# Shaping a nanobody against a SnoaL-like protein

The target is a SnoaL-like domain-containing protein from Actinomycetota. The site spans neighboring helices and nearby loops and strands, mixing hydrophobic side chains, glycines and charged residues.

Target sequence: MTSPLAVITSYFEALEAGDFATVAAMLADDVVWHQPGANRFSGTHHGSAAVGEMIGGMMTVSEGTFALRRNAPLMVNGSVVAAPVRWTARRAGAEMDGVGVDLMRVEDGEVAEVWLFTADPAEEDAFWGSASAGTR

Starting nanobody: EVQLVESGGGLVQPGGSLRLSCAASGFYFEFFTMSWVRQAPGKGLEWVATITGLKGKIDYVDSVKGRFTISRDNAKKSLYLQMNSLRAEDTAVYYCAKDDFERGEFDYRGQGTLVTVSS

Modelled complex:
């Protein structure tokens, strides 16, 4: 059995390398993903296809510059791993350089549920832009 | 900016085969669910097949199972439909579609490519 720490370590190694296919393979098919704030990506995303499309949207808005990495050691409590992270992104006329925590529950060697926390929700909301009623 | 361009349609006899292609641009193709849909003369749009982006999970309408194969090449930003054992009922304009996963609706589709199955 792969430990939660090992799973999330591999997840971030792939994510930091931009290997989104490997990241997706580590998500449970029925993963539940909670984005903070009040922006176009905010809310609960159900299933690995929805999470992938959220990431694709983030790449589109950031013109391919969105990057996220660990910025402190992973912390484990049972099946849940807290990952302190930093992310950067750019788009025309705007930049974002944020910090937060990804709280990730591991089940059967896969990422089953994620809650993202941001230190500055206002900066992140302004960067991603407002959700519209039609984007659901 | 999103563009989808279908090709590969034509006239074919019943029992024949065709391979449709779709060239995609203007978005990060590999992240998005893609579908083939078709419209027979005088009919509405009918969903044919879907393939998800990163995990590549596939589904088909029952009427084409075992005859059609959807595939994608994320490096080439291309979607394909291999159509075998074609029947007259498969006659339609075929569209490549970028899916709205949360609404179950298609955001964009191309201009289409005509497939005619006729003696």
């Amino acid at each position: 059995m792969t430990s939660p720490l090992a799973v999330i370590t591999s997840y971030f190694e792939a994510l930091e390398a931009g290997d989104f296919a490997t990241v997706a393979a580590m998500l449970a098919d029925d993963v539940v993903w909670h984005q903070p704030g009040a922006n176009r990506f905010s809310g609960t995303h159900h299933g690995s296809a929805a999470v992938g499309e959220m990431i694709g949207g983030m790449m589109t808005v950031s013109e391919g510059t969105f990057a996220l990495r660990r910025n402190a050691p992973l912390m484990v409590n049972g099946s849940v791993v807290a990952a302190p992270v930093r992310w950067t992104a750019r788009r025309a006329g705007a930049e974002m350089d944020g910090v937060g925590v990804d709280l990730m529950r591991v089940e059967d060697g896969e990422v089953a549920e994620v809650w993202l926390f941001t230190a500055d929700p206002a900066e992140e909301d302004a960067f991603w832009g407002s959700a519209s009623a039609g984007t659901r | 900016e999103v563009q989808l361009v279908e090709s590969g349609g034509g006239l074919v006899q019943p029992g024949g085969s065709l391979r449709l292609s779709c060239a995609a641009s203007g978005f990060y193709f590999e992240f998005f669910t893609m579908s083939w849909v078709r419209q027979a003369p005088g009919k509405g749009l009918e969903w044919v097949a879907t393939i998800t982006g990163l995990k590549g999970k596939i589904d088909y309408v029952d009427s084409v199972k075992g005859r059609f194969t959807i595939s994608r090449d994320n490096a080439k930003k291309s979607l394909y439909l291999q159509m075998n054992s074609l029947r007259a009922e498969d006659t339609a304009v075929y569209y490549c579609a970028k899916d709205d996963f949360e609404r179950g609706e298609f955001d964009y589709r191309g201009q289409g490519t005509l497939v005619t199955v006729s003696s």

All structures and binding outcomes here are computer predictions, not measurements. Each mutant carries one swap in the binder and is compared with the incumbent, the best design so far. Numbering is sequential along each chain, and residues belong to the binder unless marked as the target's. CDR1, CDR2 and CDR3 are the nanobody's binding loops.

## Around target E53

D99 in CDR3 only grazes target E53. Is D99K likely to harm binding?

Prediction: No, it is likely very beneficial, and this mutant becomes the incumbent. K99 packs against target E53, and K55 gains contact with target A25. Replacing a negative charge with a positive one beside a glutamate probably turns repulsion into attraction.

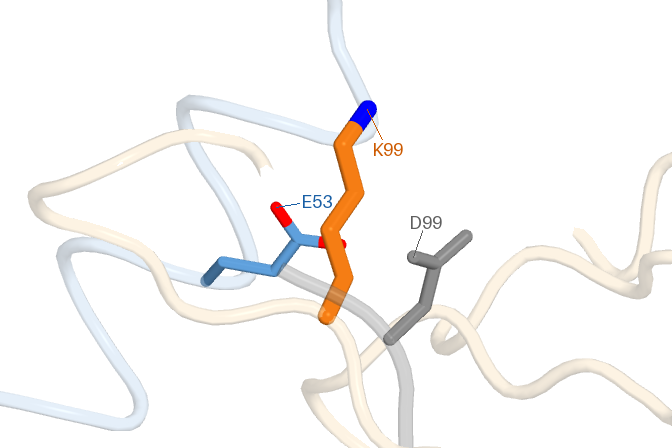
D99K is shown beside target E53, with the old side chain gray, the new one orange and the target residue blue. Dashes in these pictures mark polar contacts in a single prediction; the text goes by what most predictions agree on, which may be fewer bonds.

T33 in CDR1 hydrogen-bonds to target E53 through its backbone and side chain. Would T33G strengthen the binder's grip?

Prediction: No, the modelled grip weakens. G33 hardly reaches target E53, and the binder shifts, rearranging contacts at F31, L54 and K55. The lost hydrogen bonds probably help hold it in position.

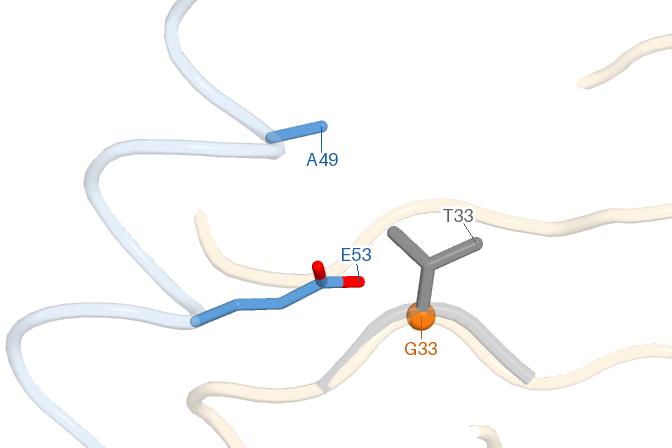
T33G is shown with target A49 and E53.

Is T33K, which replaces the same hydrogen-bonding threonine with lysine, predicted to improve on the incumbent?

Prediction: No, it is a large step backward. The backbone hydrogen bond to target E53 survives, but the side-chain bond goes. Despite its complementary charge, lysine may be too long for this spot.

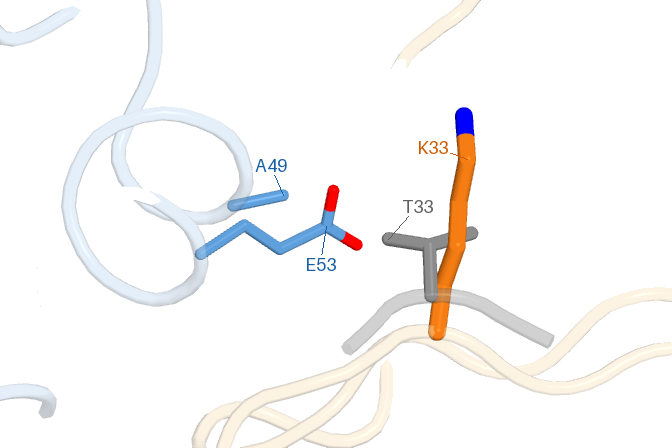
T33K appears beside target A49 and E53.

## The flanks of the site

Y28 in CDR1 rests against target M59 and T60 and hydrogen-bonds to the backbone of target G64. How does Y28L affect recognition of the target?

Prediction: Recognition is expected to suffer. Of those partners, L28 keeps only target M59, and K55 loses contact with target S48. Leucine lacks tyrosine's reach and hydroxyl, which probably explains the cost.

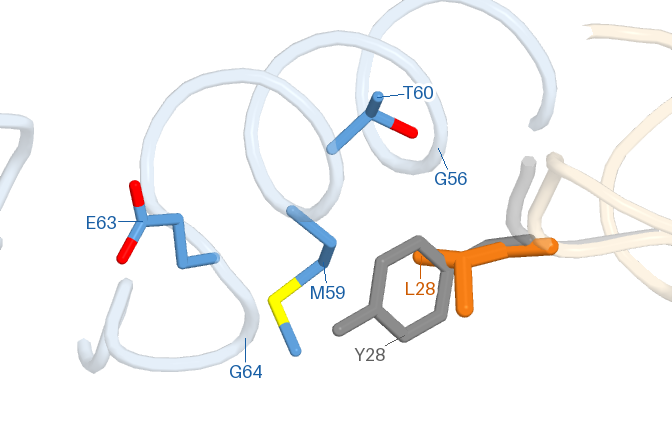
Y28L is shown with target G56, M59, T60, E63 and G64.

Y28G removes the side chain that meets target M59, T60 and G64. Would one anticipate weaker binding than the incumbent's?

Prediction: Yes, weaker binding is anticipated. G28 merely brushes target T60. Among other changes, D100 gains a salt bridge to target R136, while R103 comes near that same positive charge. The new bridge apparently cannot offset the losses.

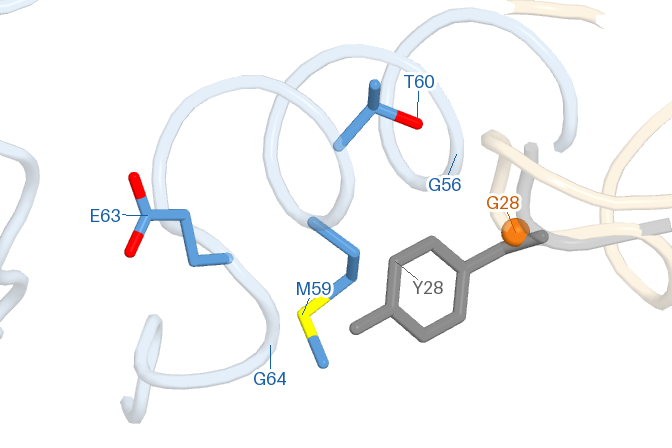
Y28G is shown with target G56, M59, T60, E63 and G64.

K55 in CDR2 touches target A24, A25 and S48, hydrogen-bonds to the backbone of target L27, and forms a salt bridge with target D29. Is K55H harmful or helpful?

Prediction: Neither, apparently, so the incumbent keeps K55. Histidine hydrogen-bonds to target D29 and S48 and to the backbones of target A24 and L27. This polar network may compensate for the missing salt bridge.

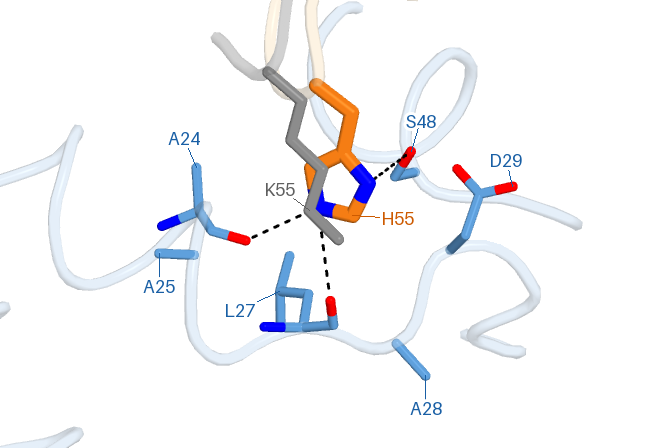
K55H appears among target A24, A25, L27, A28, D29 and S48.

## Along the helices

The incumbent's K99 lies against target E53. Is K99L likely to harm binding?

Prediction: Yes, it is likely harmful. Leucine still contacts target E53, but E102 loses its hydrogen bond to the backbone of target S132. Packing alone seems a poor substitute for a positive charge here.

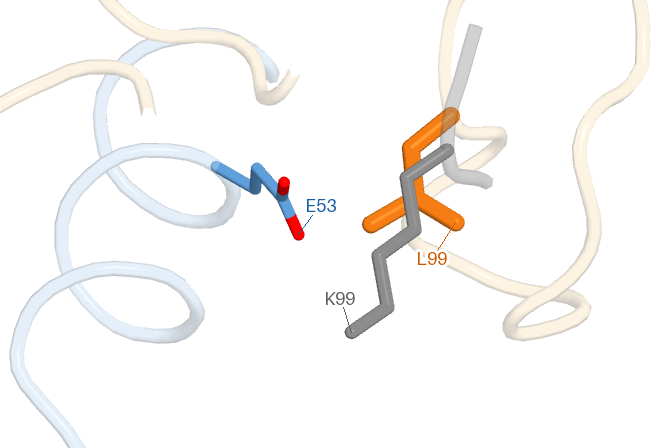
K99L is shown beside target E53.

F31 in CDR1 nestles among target F20, G52, I55, G56 and M59. Would F31K tighten the binder's hold?

Prediction: No, the modelled hold is far weaker. The mutant cannot be placed reliably on the target, so its contacts are unknown. A charged, flexible chain probably suits this nonpolar patch poorly, whereas a ring can lie flat over the glycines.

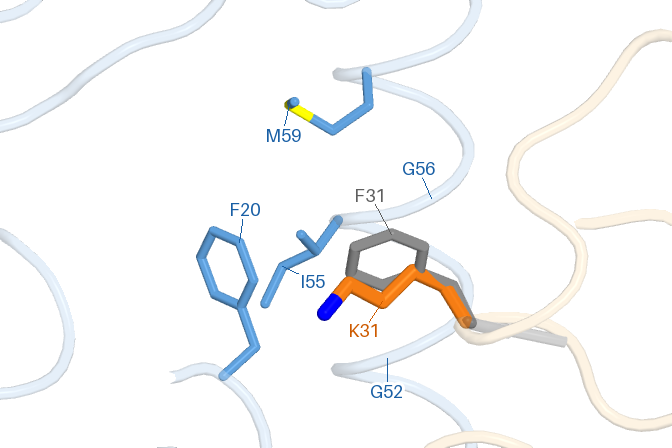
F31K is shown with target F20, G52, I55, G56 and M59.

L54 in CDR2 contacts target F20 and A24. Is the L54Y mutant predicted to be an improvement on the incumbent?

Prediction: No, it is a major setback. Y54 touches target A24, L27, S48 and G52 but loses target F20, and K55 loses target S48. Either the ring's bulk or its polar hydroxyl could be responsible; this mutant alone cannot separate them.

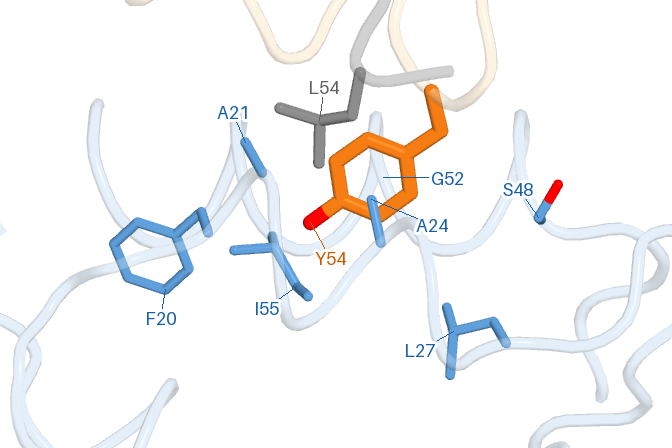
L54Y appears among target F20, A21, A24, L27, S48, G52 and I55.

T33S trims a methyl group from the threonine that hydrogen-bonds to target E53. What does this do to recognition?

Prediction: Computed recognition suffers. Serine keeps the backbone and side-chain hydrogen bonds, so the contacts do not explain the decline. Threonine's methyl may help orient its hydroxyl.

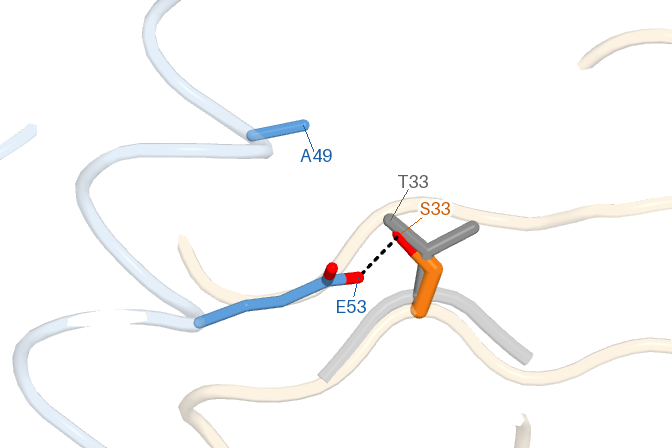
T33S is shown with target A49 and E53.

F32 in CDR1 leans on target E53 and G56. Should one expect F32L to bind less well than the incumbent?

Prediction: Yes, weaker binding is expected. L32 keeps target E53 but loses target G56, while L54 trades target F20 for target V51 and G52. The ring probably covers this stretch of helix better than leucine does.

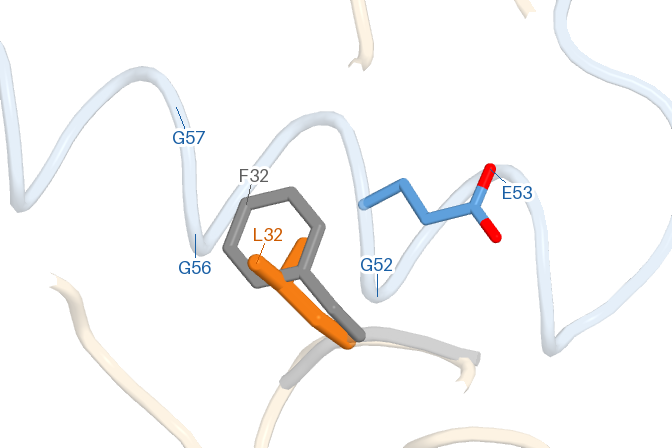
F32L appears beside target G52, E53, G56 and G57.

K99Y puts an aromatic ring in place of the lysine lying against target E53. Is it harmful or helpful?

Prediction: Harmful, apparently. Tyrosine makes only glancing contact with target E53. With aspartate, leucine and tyrosine all trailing lysine, a flexible, positively charged side chain seems the best match.

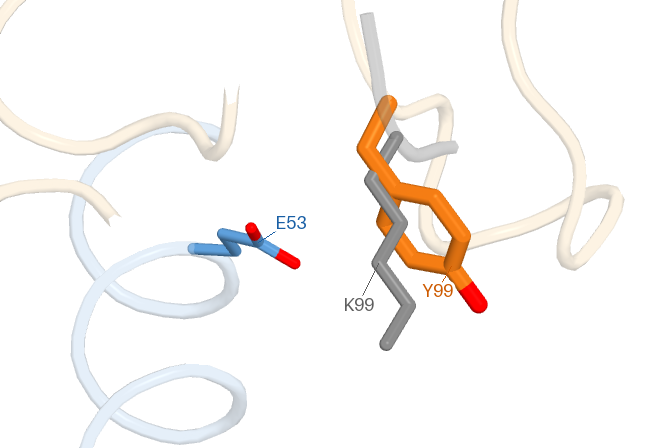
K99Y is shown beside target E53.

## The surrounding loops and strand

F101 in CDR3 sits against target F41, H45, E53 and M54. Is F101M likely to hurt binding?

Prediction: Yes, it likely does. Methionine retains only target F41, and E102 loses its hydrogen bond to the backbone of target S132. Hydrophobicity alone appears insufficient without the ring's breadth.

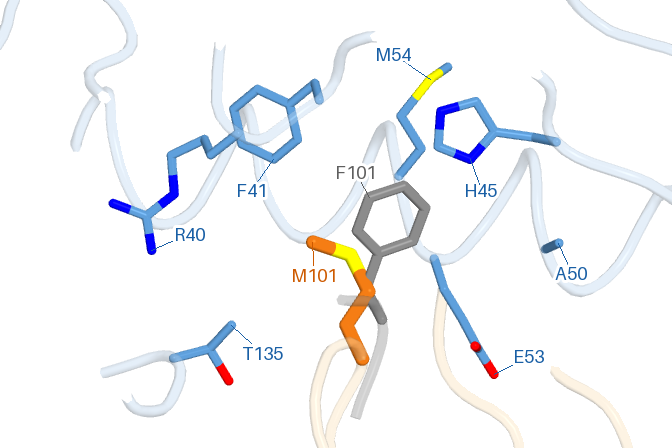
F101M is shown with target R40, F41, H45, A50, E53, M54 and T135.

Would F101P, replacing the same ring against target F41, H45, E53 and M54, strengthen the grip?

Prediction: No, the predicted grip weakens. Proline scarcely reaches target E53 and loses the other partners. It is probably too compact to span the patch, and may also constrain the loop.

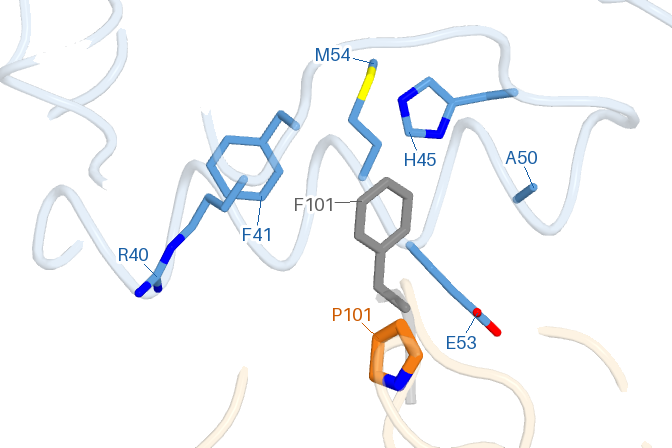
F101P is shown with target R40, F41, H45, A50, E53 and M54.

Y28W enlarges the ring that touches target M59 and T60 and hydrogen-bonds to target G64. Is it predicted to beat the incumbent?

Prediction: No, it is a step backward. Tryptophan lies against target M59, T60 and G64 but makes no hydrogen bond there. Leucine and glycine also lose that bond, suggesting that tyrosine's hydroxyl matters.

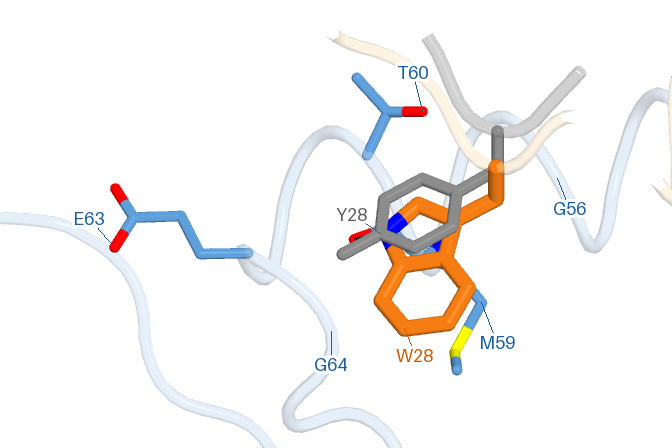
Y28W appears beside target G56, M59, T60, E63 and G64.

R103 in CDR3 only skims target G134. How does R103A affect recognition?

Prediction: Modelled recognition suffers. Alanine makes no lasting contact with the target, and so small a change in contacts does not explain the result. Arginine may influence the loop's shape or the binder's attraction to this acidic target.

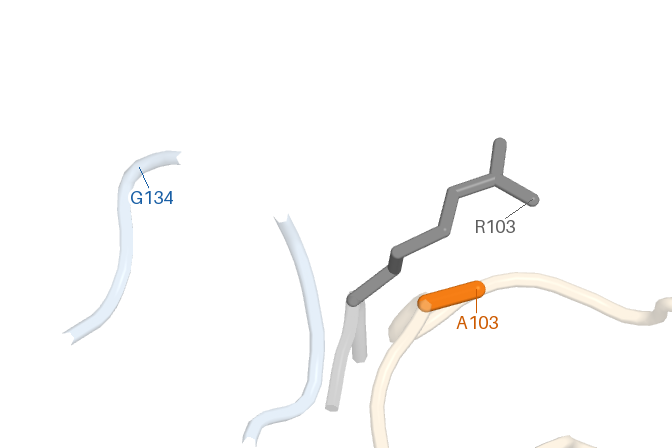
R103A is shown with target G134.

## The CDR2 and CDR3 contact patches

L54 rests against target F20 and A24. Would one anticipate weaker binding from L54F?

Prediction: No, better binding is anticipated, and this mutant becomes the incumbent. F54 keeps those partners and adds target L27, S48, G52 and I55. K55 loses target A25 but gains a salt bridge to target E110, and E102 gains a hydrogen bond to target S132. The ring seems to fill the space better than leucine, which points to the hydroxyl as tyrosine's problem.

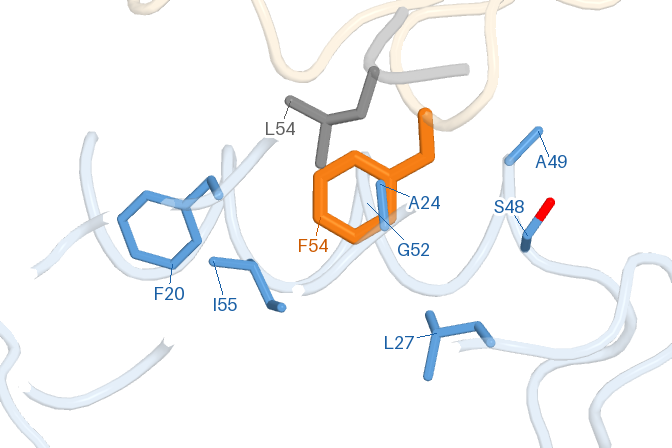
L54F appears among target F20, A24, L27, S48, A49, G52 and I55.

E102 in CDR3 forms a salt bridge with target R40 and hydrogen-bonds to the backbone and side chain of target S132. Is E102L harmful or helpful?

Prediction: Harmful, apparently. Leucine touches target R40 but loses the salt bridge and hydrogen bonds. This polar corner probably needs the carboxylate.

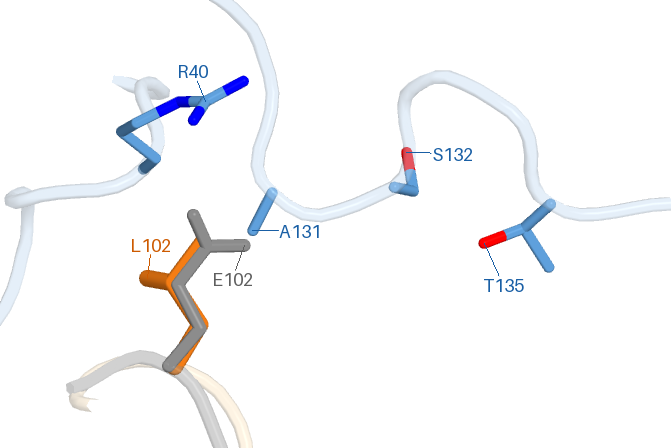
E102L is shown with target R40, A131, S132 and T135.

## The whole interface

The best design overall is D99K+L54F. It is predicted to bind far better than the starting nanobody, with a confidently modelled interface.

Final sequence: EVQLVESGGGLVQPGGSLRLSCAASGFYFEFFTMSWVRQAPGKGLEWVATITGFKGKIDYVDSVKGRFTISRDNAKKSLYLQMNSLRAEDTAVYYCAKKDFERGEFDYRGQGTLVTVSS

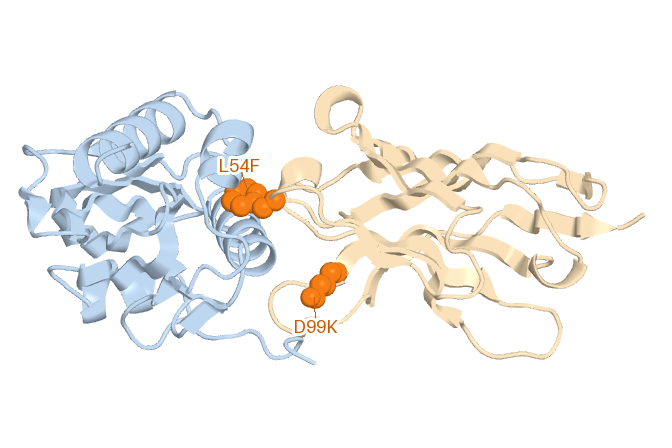
The final complex shows the target in pale blue and the binder in pale orange, with the K99 and F54 side chains as orange spheres.

The predictions favor aromatic rings over the target's hydrophobic and glycine-rich surfaces. F31 and F54 share the patch around target F20 and I55, F32 covers target G56, and F101 spans target F41, H45 and M54. Position 28 favors tyrosine, which combines packing with a hydrogen bond to target G64.

They also favor well-matched polar partners: threonine at 33 and lysine at 99 near target E53, and glutamate at 102 facing target R40 and S132. K55 and K57 pair with target D29, though histidine serves about equally at 55. Arginine is preferred to alanine at 103, and in the final model it contacts target T135 and R136.

The swaps to avoid, on these predictions, are those that put an acid at 99, lysine at 31 or 33, or tyrosine at 54, and those that strip away a contacting ring. Even a methyl or hydroxyl group can matter, so this target appears to want a precise shape as well as complementary chemistry.